Side-chain swaps in a minibinder against an MmcQ/YjbR family protein

A phenylalanine sits just past the target's last helix, a large aromatic group between an alanine-rich helical face and the C-terminal tail. The target is an MmcQ/YjbR family DNA-binding protein from Bacillota, and the binder is a 64-residue minibinder. All structures and shifts in binding here are computed, and none has been checked by measurement.

Target sequence: MQYEEIRAYCLDKQGAMETFPFGDDVAVMKIGNKMFALLSHRDGISHISLKCEPDVSEVLREQYAAIKPGYHLNKRHWNTVELDETIPAEEIIGMVDRSYNLVFKSLKKAEREAISAFKCYR

Starting binder: QSLIEEARELMRKKGMSPSSLAKYLVEKLQREYKEGKISEKVADRKFQQIMEVIAELEEEEEEN

Backbone model:
Amino acid sequence: MQYEEIRAYCLDKQGAMETFPFGDDVAVMKIGNKMFALLSHRDGISHISLKCEPDVSEVLREQYAAIKPGYHLNKRHWNTVELDETIPAEEIIGMVDRSYNLVFKSLKKAEREAISAFKCYR
Amino acid sequence: QSLIEEARELMRKKGMSPSSLAKYLVEKLQREYKEGKISEKVADRKFQQIMEVIAELEEEEEEN
């Protein structure tokens, strides 16, 4: 699954916004003030960092060599995935969904209401 | 113009909770976009601003 396909999938999530707090080469996908995906593409290598429960993170890292503890992120709750085509696209999509849902559930009520009222206009 | 001050005034004037205000502000934003009054980029920026304001208002309620 290529960088642009994953980027588009992240942005289709309800309330998702793309920001560049670290410069042009790192895209941070947020809902409200919380990030759920961090995408980087440098020197022809793409990575995506995603939030995940610690137990599930360990299982995923055992199954896939391309999955490492979060790079410059909380290593208990974040994985960094190298997009080297060794992981099925459906699995990557599932990891994005999991990250989004964890972050959405962590939002306060008013934030969830704003996102629920938000309709895709893209 | 300060969006947080406008939000506080609207909450007081209409007797809204932060949750009700969030829905009101987002629905208003969507109408402005659908009516062609603002571009997609402006709408995205305003939505992010609404989220920031709402998060701050929710924190204020929890501290009281």
């Amino acid at each position: 699954m290529q960088y642009e396909e994953i980027r588009a999938y992240c942005l289709d999530k309800q309330g998702a916004m793309e920001t560049f707090p670290f410069g042009d080469d790192v895209a941070v996908m947020k809902i409200g003030n919380k990030m759920f995906a961090l995408l980087s593409h440098r020197d022809g290598i793409s990575h995506i960092s995603l939030k995940c429960e610690p137990d599930v993170s360990e299982v995923l890292r055992e199954q896939y060599a391309a999955i490492k503890p979060g790079y410059h992120l909380n290593k208990r709750h974040w994985n960094t995935v190298e997009l080297d085509e060794t992981i099925p696209a459906e699995e990557i999509i599932g990891m994005v969904d999991r990250s989004y849902n964890l972050v959405f559930k962590s939002l306060k009520k008013a934030e969830r209401e704003a996102i629920s009222a938000f309709k895709c206009y893209r | 113009q300060s969006l947080i001050e406008e939000a506080r005034e609207l909450m007081r004037k209409k007797g809204m909770s932060p949750s009700s205000l969030a829905k009101y502000l987002v629905e208003k934003l969507q109408r402005e976009y659908k009516e062609g009054k603002i571009s997609e980029k402006v709408a995205d920026r305003k939505f992010q601003q609404i989220m920031e304001v709402i998060a701050e208002l929710e924190e204020e309620e929890e501290e009281n």

The binder meets the site with helices 2 and 3, and both Val26 and Phe47 touch that phenylalanine, target Phe118. Residues belong to the binder unless marked as the target's. Each variant is made from the incumbent, the best design so far.

Variant 1, Ser19Ala + Glu40Lys, is predicted to leave binding about the same. Alanine rests against target Lys109 and Ala110 as serine does. Lys40 still touches target Tyr121 and Arg122 but loses the salt bridge to the latter, suggesting that this bridge is dispensable. The starting design stays.

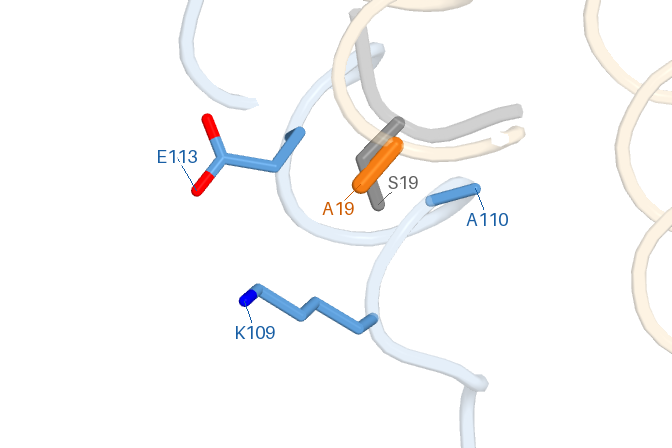
Ser19Ala, with the old side chain gray, the new one orange, and target Lys109, Ala110 and Glu113 blue. In every panel, a dashed line is a polar contact in that particular model; only those that persist from model to model count as bonds in the text.

Variant 2, Lys23Met + Asp44Lys + Phe47Trp + Glu58Trp, is expected to hurt. It has no reliable pose, so only the old contacts offer clues. Asp44 pairs with target Arg122, which lysine might repel, and tryptophan may crowd the place Phe47 fills against target Met17, Ile115 and Phe118.

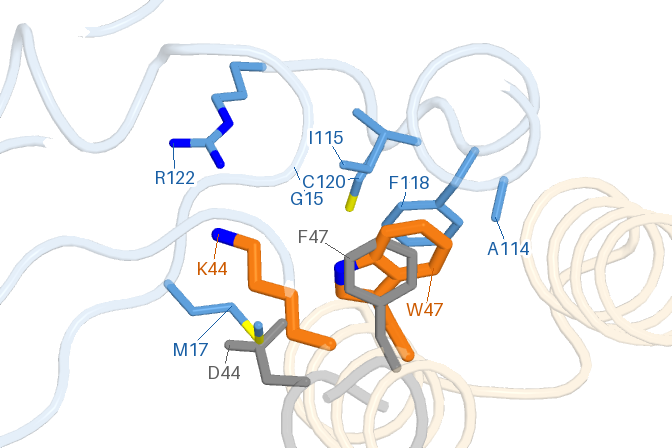
Phe47Trp and Asp44Lys beside target Met17, Ile115, Phe118 and Arg122.

Variant 3, Gln30Met + Phe47Ile + Met51His + Ile54Met, is less likely to bind, by the model. Its placement is uncertain. Methionine cannot reproduce the hydrogen bonds from Gln30 to the backbone of target Ala117 and Lys119, and histidine may be too polar where Met51 meets target Ile115.

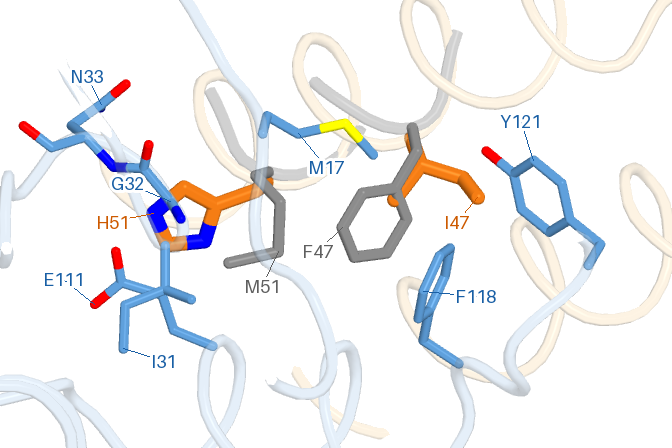
Met51His and Phe47Ile overlaid on the incumbent's pose, near target Met17, Gly32, Glu111 and Phe118.

Variant 4, Met51Leu + Glu52Leu + Glu59Gln, is predicted to destabilize the complex. No dependable pose emerges. The two glutamates only graze the target, whereas Met51 lies against target Gly32, Glu111 and Ile115, so a poor fit of branched leucine there is a plausible cause.

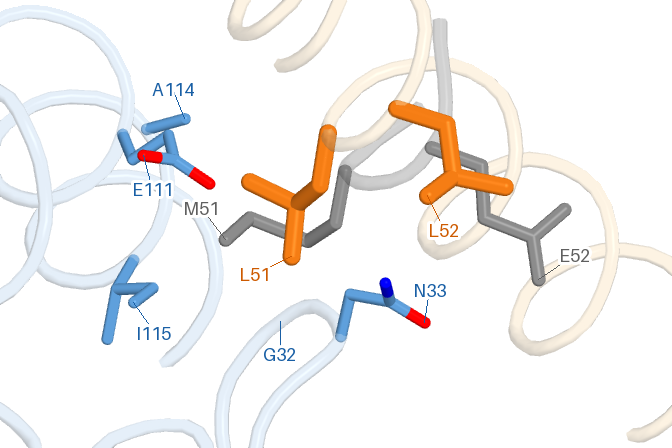
Met51Leu and Glu52Leu with target Gly32, Asn33, Glu111 and Ile115.

Variant 5, Gln30Val + Asp44Tyr + Phe47Met + Glu62Tyr, is expected to be a weaker binder. The model cannot place it with confidence. It gives up the Gln30 amide, the Phe47 ring and the acids that pair with target Arg122 and Lys108, any of which could matter.

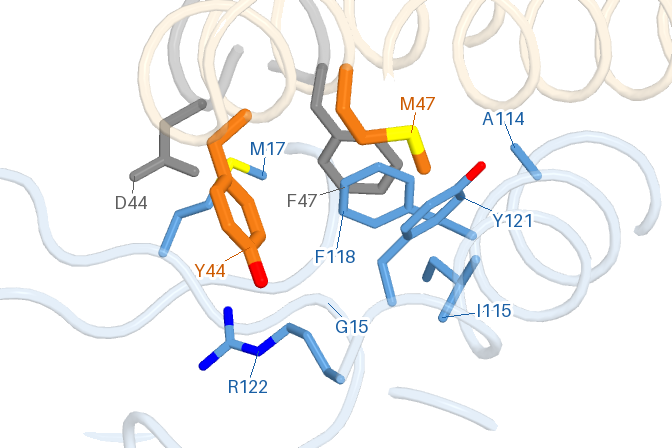
Phe47Met and Asp44Tyr among target Met17, Phe118, Tyr121 and Arg122.

In variant 6, Glu40Trp + Gln48Leu + Glu58Trp + Glu62Asp is expected to hurt. The bound geometry is unresolved. In the incumbent, Gln48 hydrogen-bonds to the backbone of target Gly32, and Glu58 to that of target Lys109 and Ala110. Hydrophobic replacements probably serve these polar groups poorly.

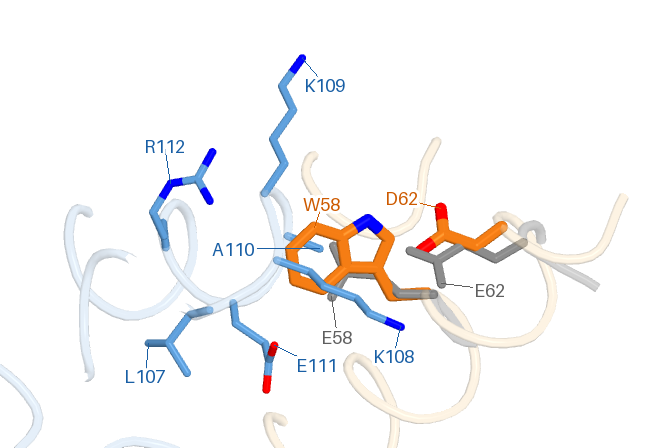
Glu58Trp and Glu62Asp overlaid on the incumbent's pose, by target Lys108, Lys109, Ala110 and Glu111.

Variant 7, Phe47Tyr + Gln48Lys + Met51Lys, is by the model less likely to bind. It lacks a trustworthy pose. Phe47 and Met51 both cover target Ile115, and burying a hydroxyl or a charge near that nonpolar side chain may be costly. The starting design remains the incumbent.

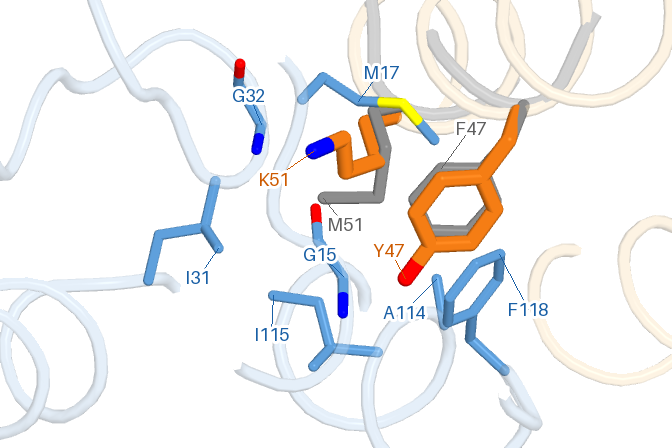
Phe47Tyr and Met51Lys overlaid on the incumbent's pose, near target Met17, Gly32, Ile115 and Phe118.

Variant 8, Glu35Asn + Asp44His + Gln48Arg + Ala55Gln, is predicted to stabilize the complex greatly and becomes the incumbent. Where Asp44 bonds to target Tyr121 and Arg122, His44 lies against target Phe118, Cys120 and Arg122 and hydrogen-bonds to the cysteine's backbone. Tyr33 and Glu40 also pick up that cysteine, and Leu29 reaches target Phe118. Arg48 trades a backbone hydrogen bond at target Gly32 for contact with target Met17. Gln55, longer than alanine, reaches target Asn33 and hydrogen-bonds to target Glu111, while position 35 has no steady contact before or after. A closer fit to the tail and the new bond at 55 may both contribute, but no swap is isolated.

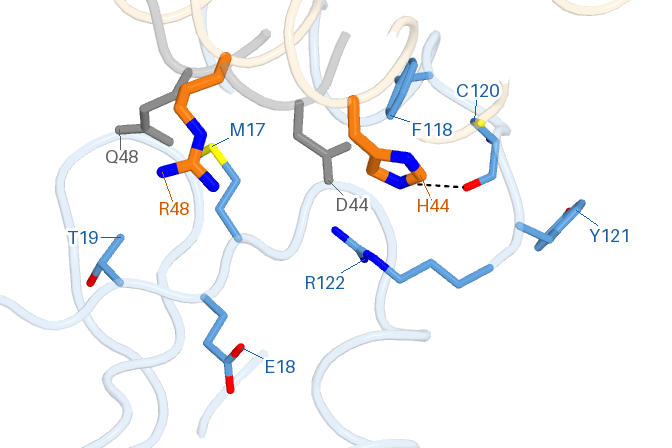
Asp44His and Gln48Arg with target Met17, Glu18, Phe118, Cys120 and Arg122.

Variant 9, Glu40Asp + Arg48Tyr + Ile54Leu + Glu62Arg, is expected to be a weaker binder than the new incumbent. Tyr48 keeps contact with target Met17, but the shorter Asp40 loses target Arg122, Leu54 only brushes target Ala110, and Arg62 forfeits the salt bridge to target Lys108. His44 also loses its backbone hydrogen bond, so the cost may be spread widely.

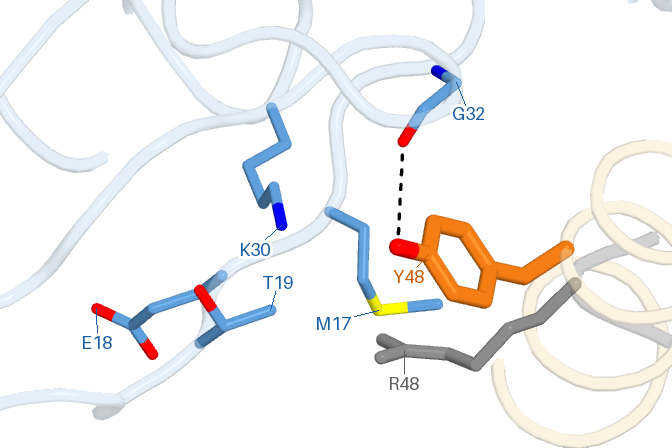
Arg48Tyr beside target Met17, Glu18 and Thr19.

Variant 10, Pro18Tyr + Ser19Lys + Val26Ile, is far less likely to bind, by the model. No convincing pose is found. All three swaps add bulk where helix 2 faces target Ala110, Ala114 and Ala117, which may hold the helices apart. Lys19 could also repel target Lys109.

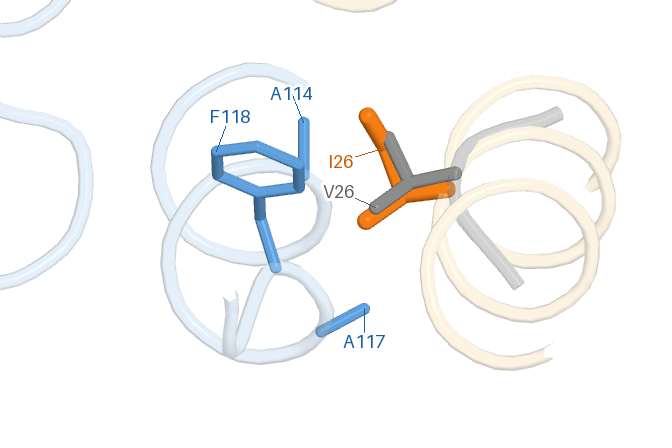
Val26Ile overlaid on the incumbent's pose, facing target Ala114, Ala117 and Phe118.

Variant 11, Ser19Ala + Glu40Val, is expected to help, and both swaps are carried forward. Ala19 stays against target Lys109 and Ala110, and Val40 against target Cys120, although hydrogen bonds to the backbone of target Ala110 and Arg122 disappear. The contacts do not explain the gain. Alanine's preference for helices might contribute, but the same swap brings no net gain alongside Glu40Lys in variant 1.

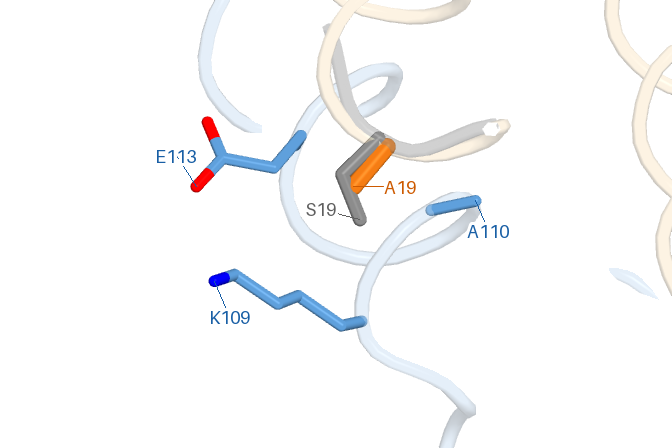
Ser19Ala next to target Lys109, Ala110 and Glu113.

Variant 12, Leu29Val + His44Asp + Arg48Met + Gln55Leu, is predicted to destabilize the complex severely. It cannot be placed reliably. In the incumbent, His44 and Arg48 hydrogen-bond to the backbone of target Cys120 and Glu18 respectively, and Gln55 to target Glu111. Replacing all three probably undoes these bonds, and Val29 may fall short of target Phe118.

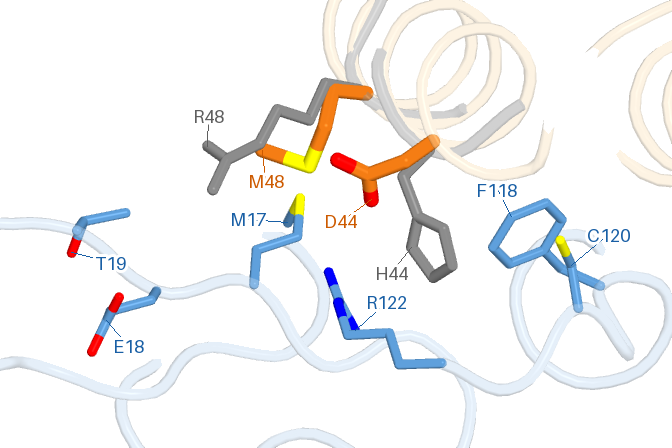
His44Asp and Arg48Met overlaid on the incumbent's pose, with target Met17, Glu18, Phe118 and Cys120.

Variant 13, Lys23Gln + Ile54Leu + Gln55Met + Glu62Asp, is expected to be a much weaker binder. Leu54 still touches target Ala110, Asp62 keeps the salt bridge, and position 23 has little contact to lose. Met55 lies against target Gly32, Asn33 and Glu111 without glutamine's hydrogen bond, and Ala19 slips off target Ala110. These losses may matter, though they hardly account for so large a drop.

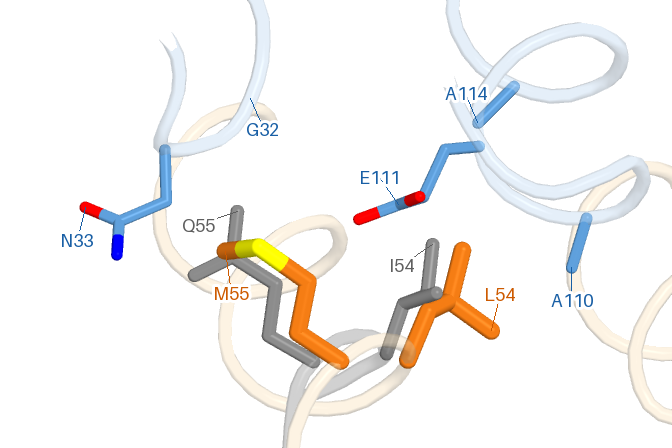
Gln55Met and Ile54Leu near target Gly32, Asn33, Ala110 and Glu111.

In variant 14, Val26Gly + Val40Lys + Glu58Gln is expected to hurt badly. The pose is uncertain. Glycine removes the side chain that covers target Ala114, Ala117 and Phe118 and may loosen helix 2, while Lys40 puts a charge where valine meets target Cys120. The effect of Gln58 cannot be separated from these.

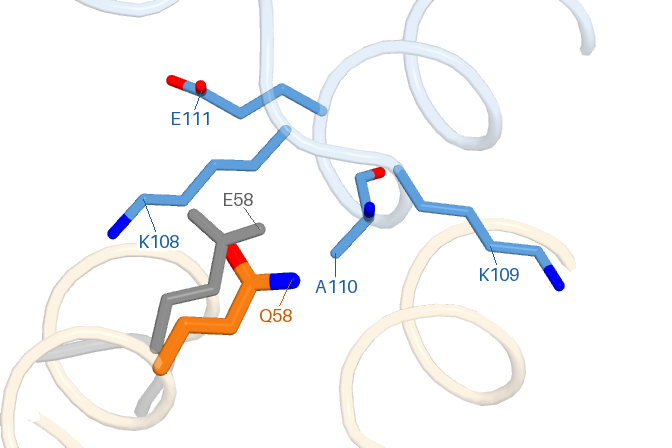
Glu58Gln overlaid on the incumbent's pose, beside target Lys108, Ala110 and Glu111.

With variant 15, Val26Gly + Val40Lys + Glu58Gln + Glu62Asp, the model finds binding far less likely than for the incumbent. Again no pose is dependable. Shortening the acid that pairs with target Lys108 does not rescue the other three swaps, and the gap at position 26 remains a likely problem.

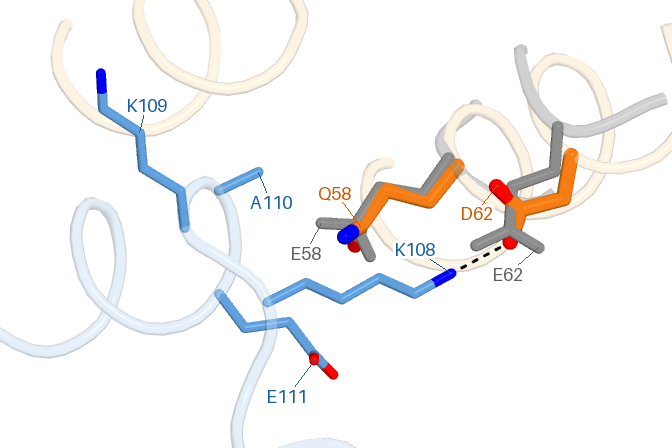
Glu58Gln and Glu62Asp with target Lys108, Lys109, Ala110 and Glu111.

Variant 16, Pro18Leu + Glu58Gln + Asn64Gln, is expected to be a stronger binder and takes over as incumbent. Leu18 settles against target Ala110, which proline only skims. Gln58 keeps contact with target Lys108 and replaces a close approach of like charges with a hydrogen bond to target Glu111. Position 64 has no steady contact either way. Both new contacts could help, and the result suggests that Val26Gly or Val40Lys is behind the losses in variants 14 and 15.

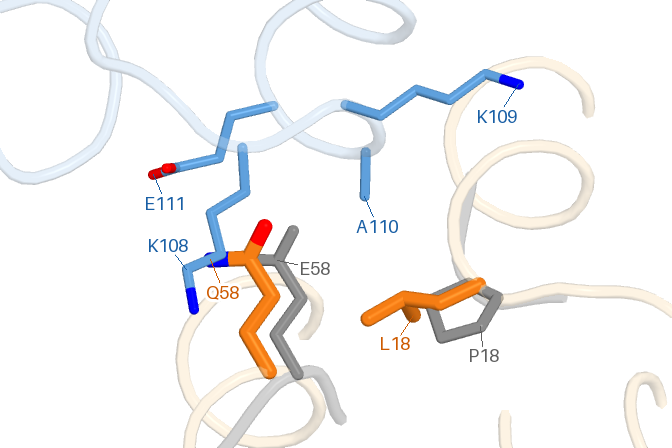
Glu58Gln and Pro18Leu beside target Lys108, Ala110 and Glu111.

Variant 17, Lys14Tyr + Ala22Gly + Val26Ala + Glu59Lys, is predicted to destabilize the complex and is not kept. Gly22 loses target Ala110, and Ala26 holds target Ala114 but no longer reaches target Ala117 or Phe118. Positions 14 and 59 make no lasting contact, so thinner packing along helix 2 is the likelier explanation.

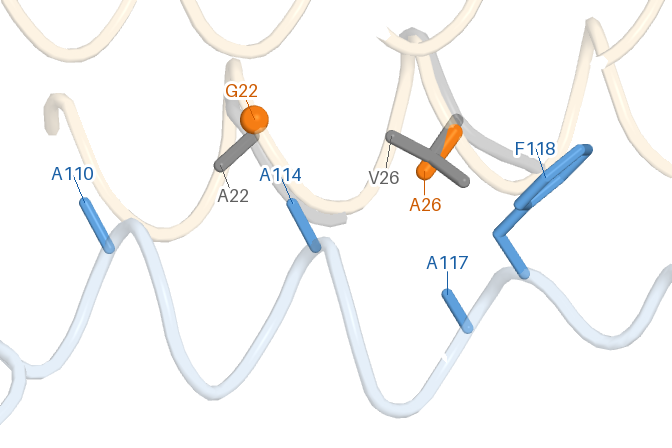
Val26Ala and Ala22Gly facing target Ala110, Ala114, Ala117 and Phe118.

The best design overall is variant 16, which has a confidently modelled interface and is expected to be a far stronger binder than the start. It carries Pro18Leu + Ser19Ala + Glu35Asn + Glu40Val + Asp44His + Gln48Arg + Ala55Gln + Glu58Gln + Asn64Gln.

Final binder: QSLIEEARELMRKKGMSLASLAKYLVEKLQREYKNGKISVKVAHRKFRQIMEVIQELQEEEEEQ

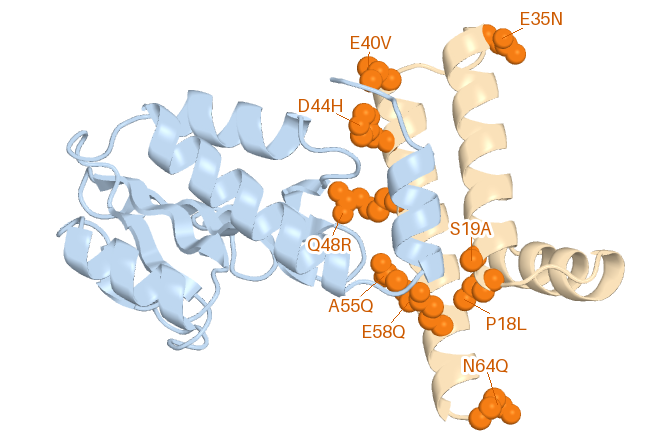
The final complex, with the target pale blue, the binder pale orange and side chains that differ from the start as orange spheres.

Because the swaps come in groups, each position's preference is an inference. Against the target's alanine-rich helix, the predictions favor closely fitted nonpolar side chains: Leu18, Ala19, Ala22, Val26 and Ile54. Around target Phe118 they favor Leu29 and the plain aromatic ring of Phe47, with flexible Met51 one turn along. At the tail they favor Tyr33, Val40 and His44 gathered around target Cys120, with the histidine bonding to its backbone.

Elsewhere the predictions favor matched polar partners: Arg48 reaching across target Met17 to the backbone of target Glu18, neutral amides at 55 and 58 for target Glu111, and Glu62 for target Lys108. They disfavor designs that enlarge or shrink Val26, put glycine in helix 2, replace Phe47, Met51 or Ile54, or exchange the hydrogen-bonding glutamines at 30 and 55 for hydrophobic side chains.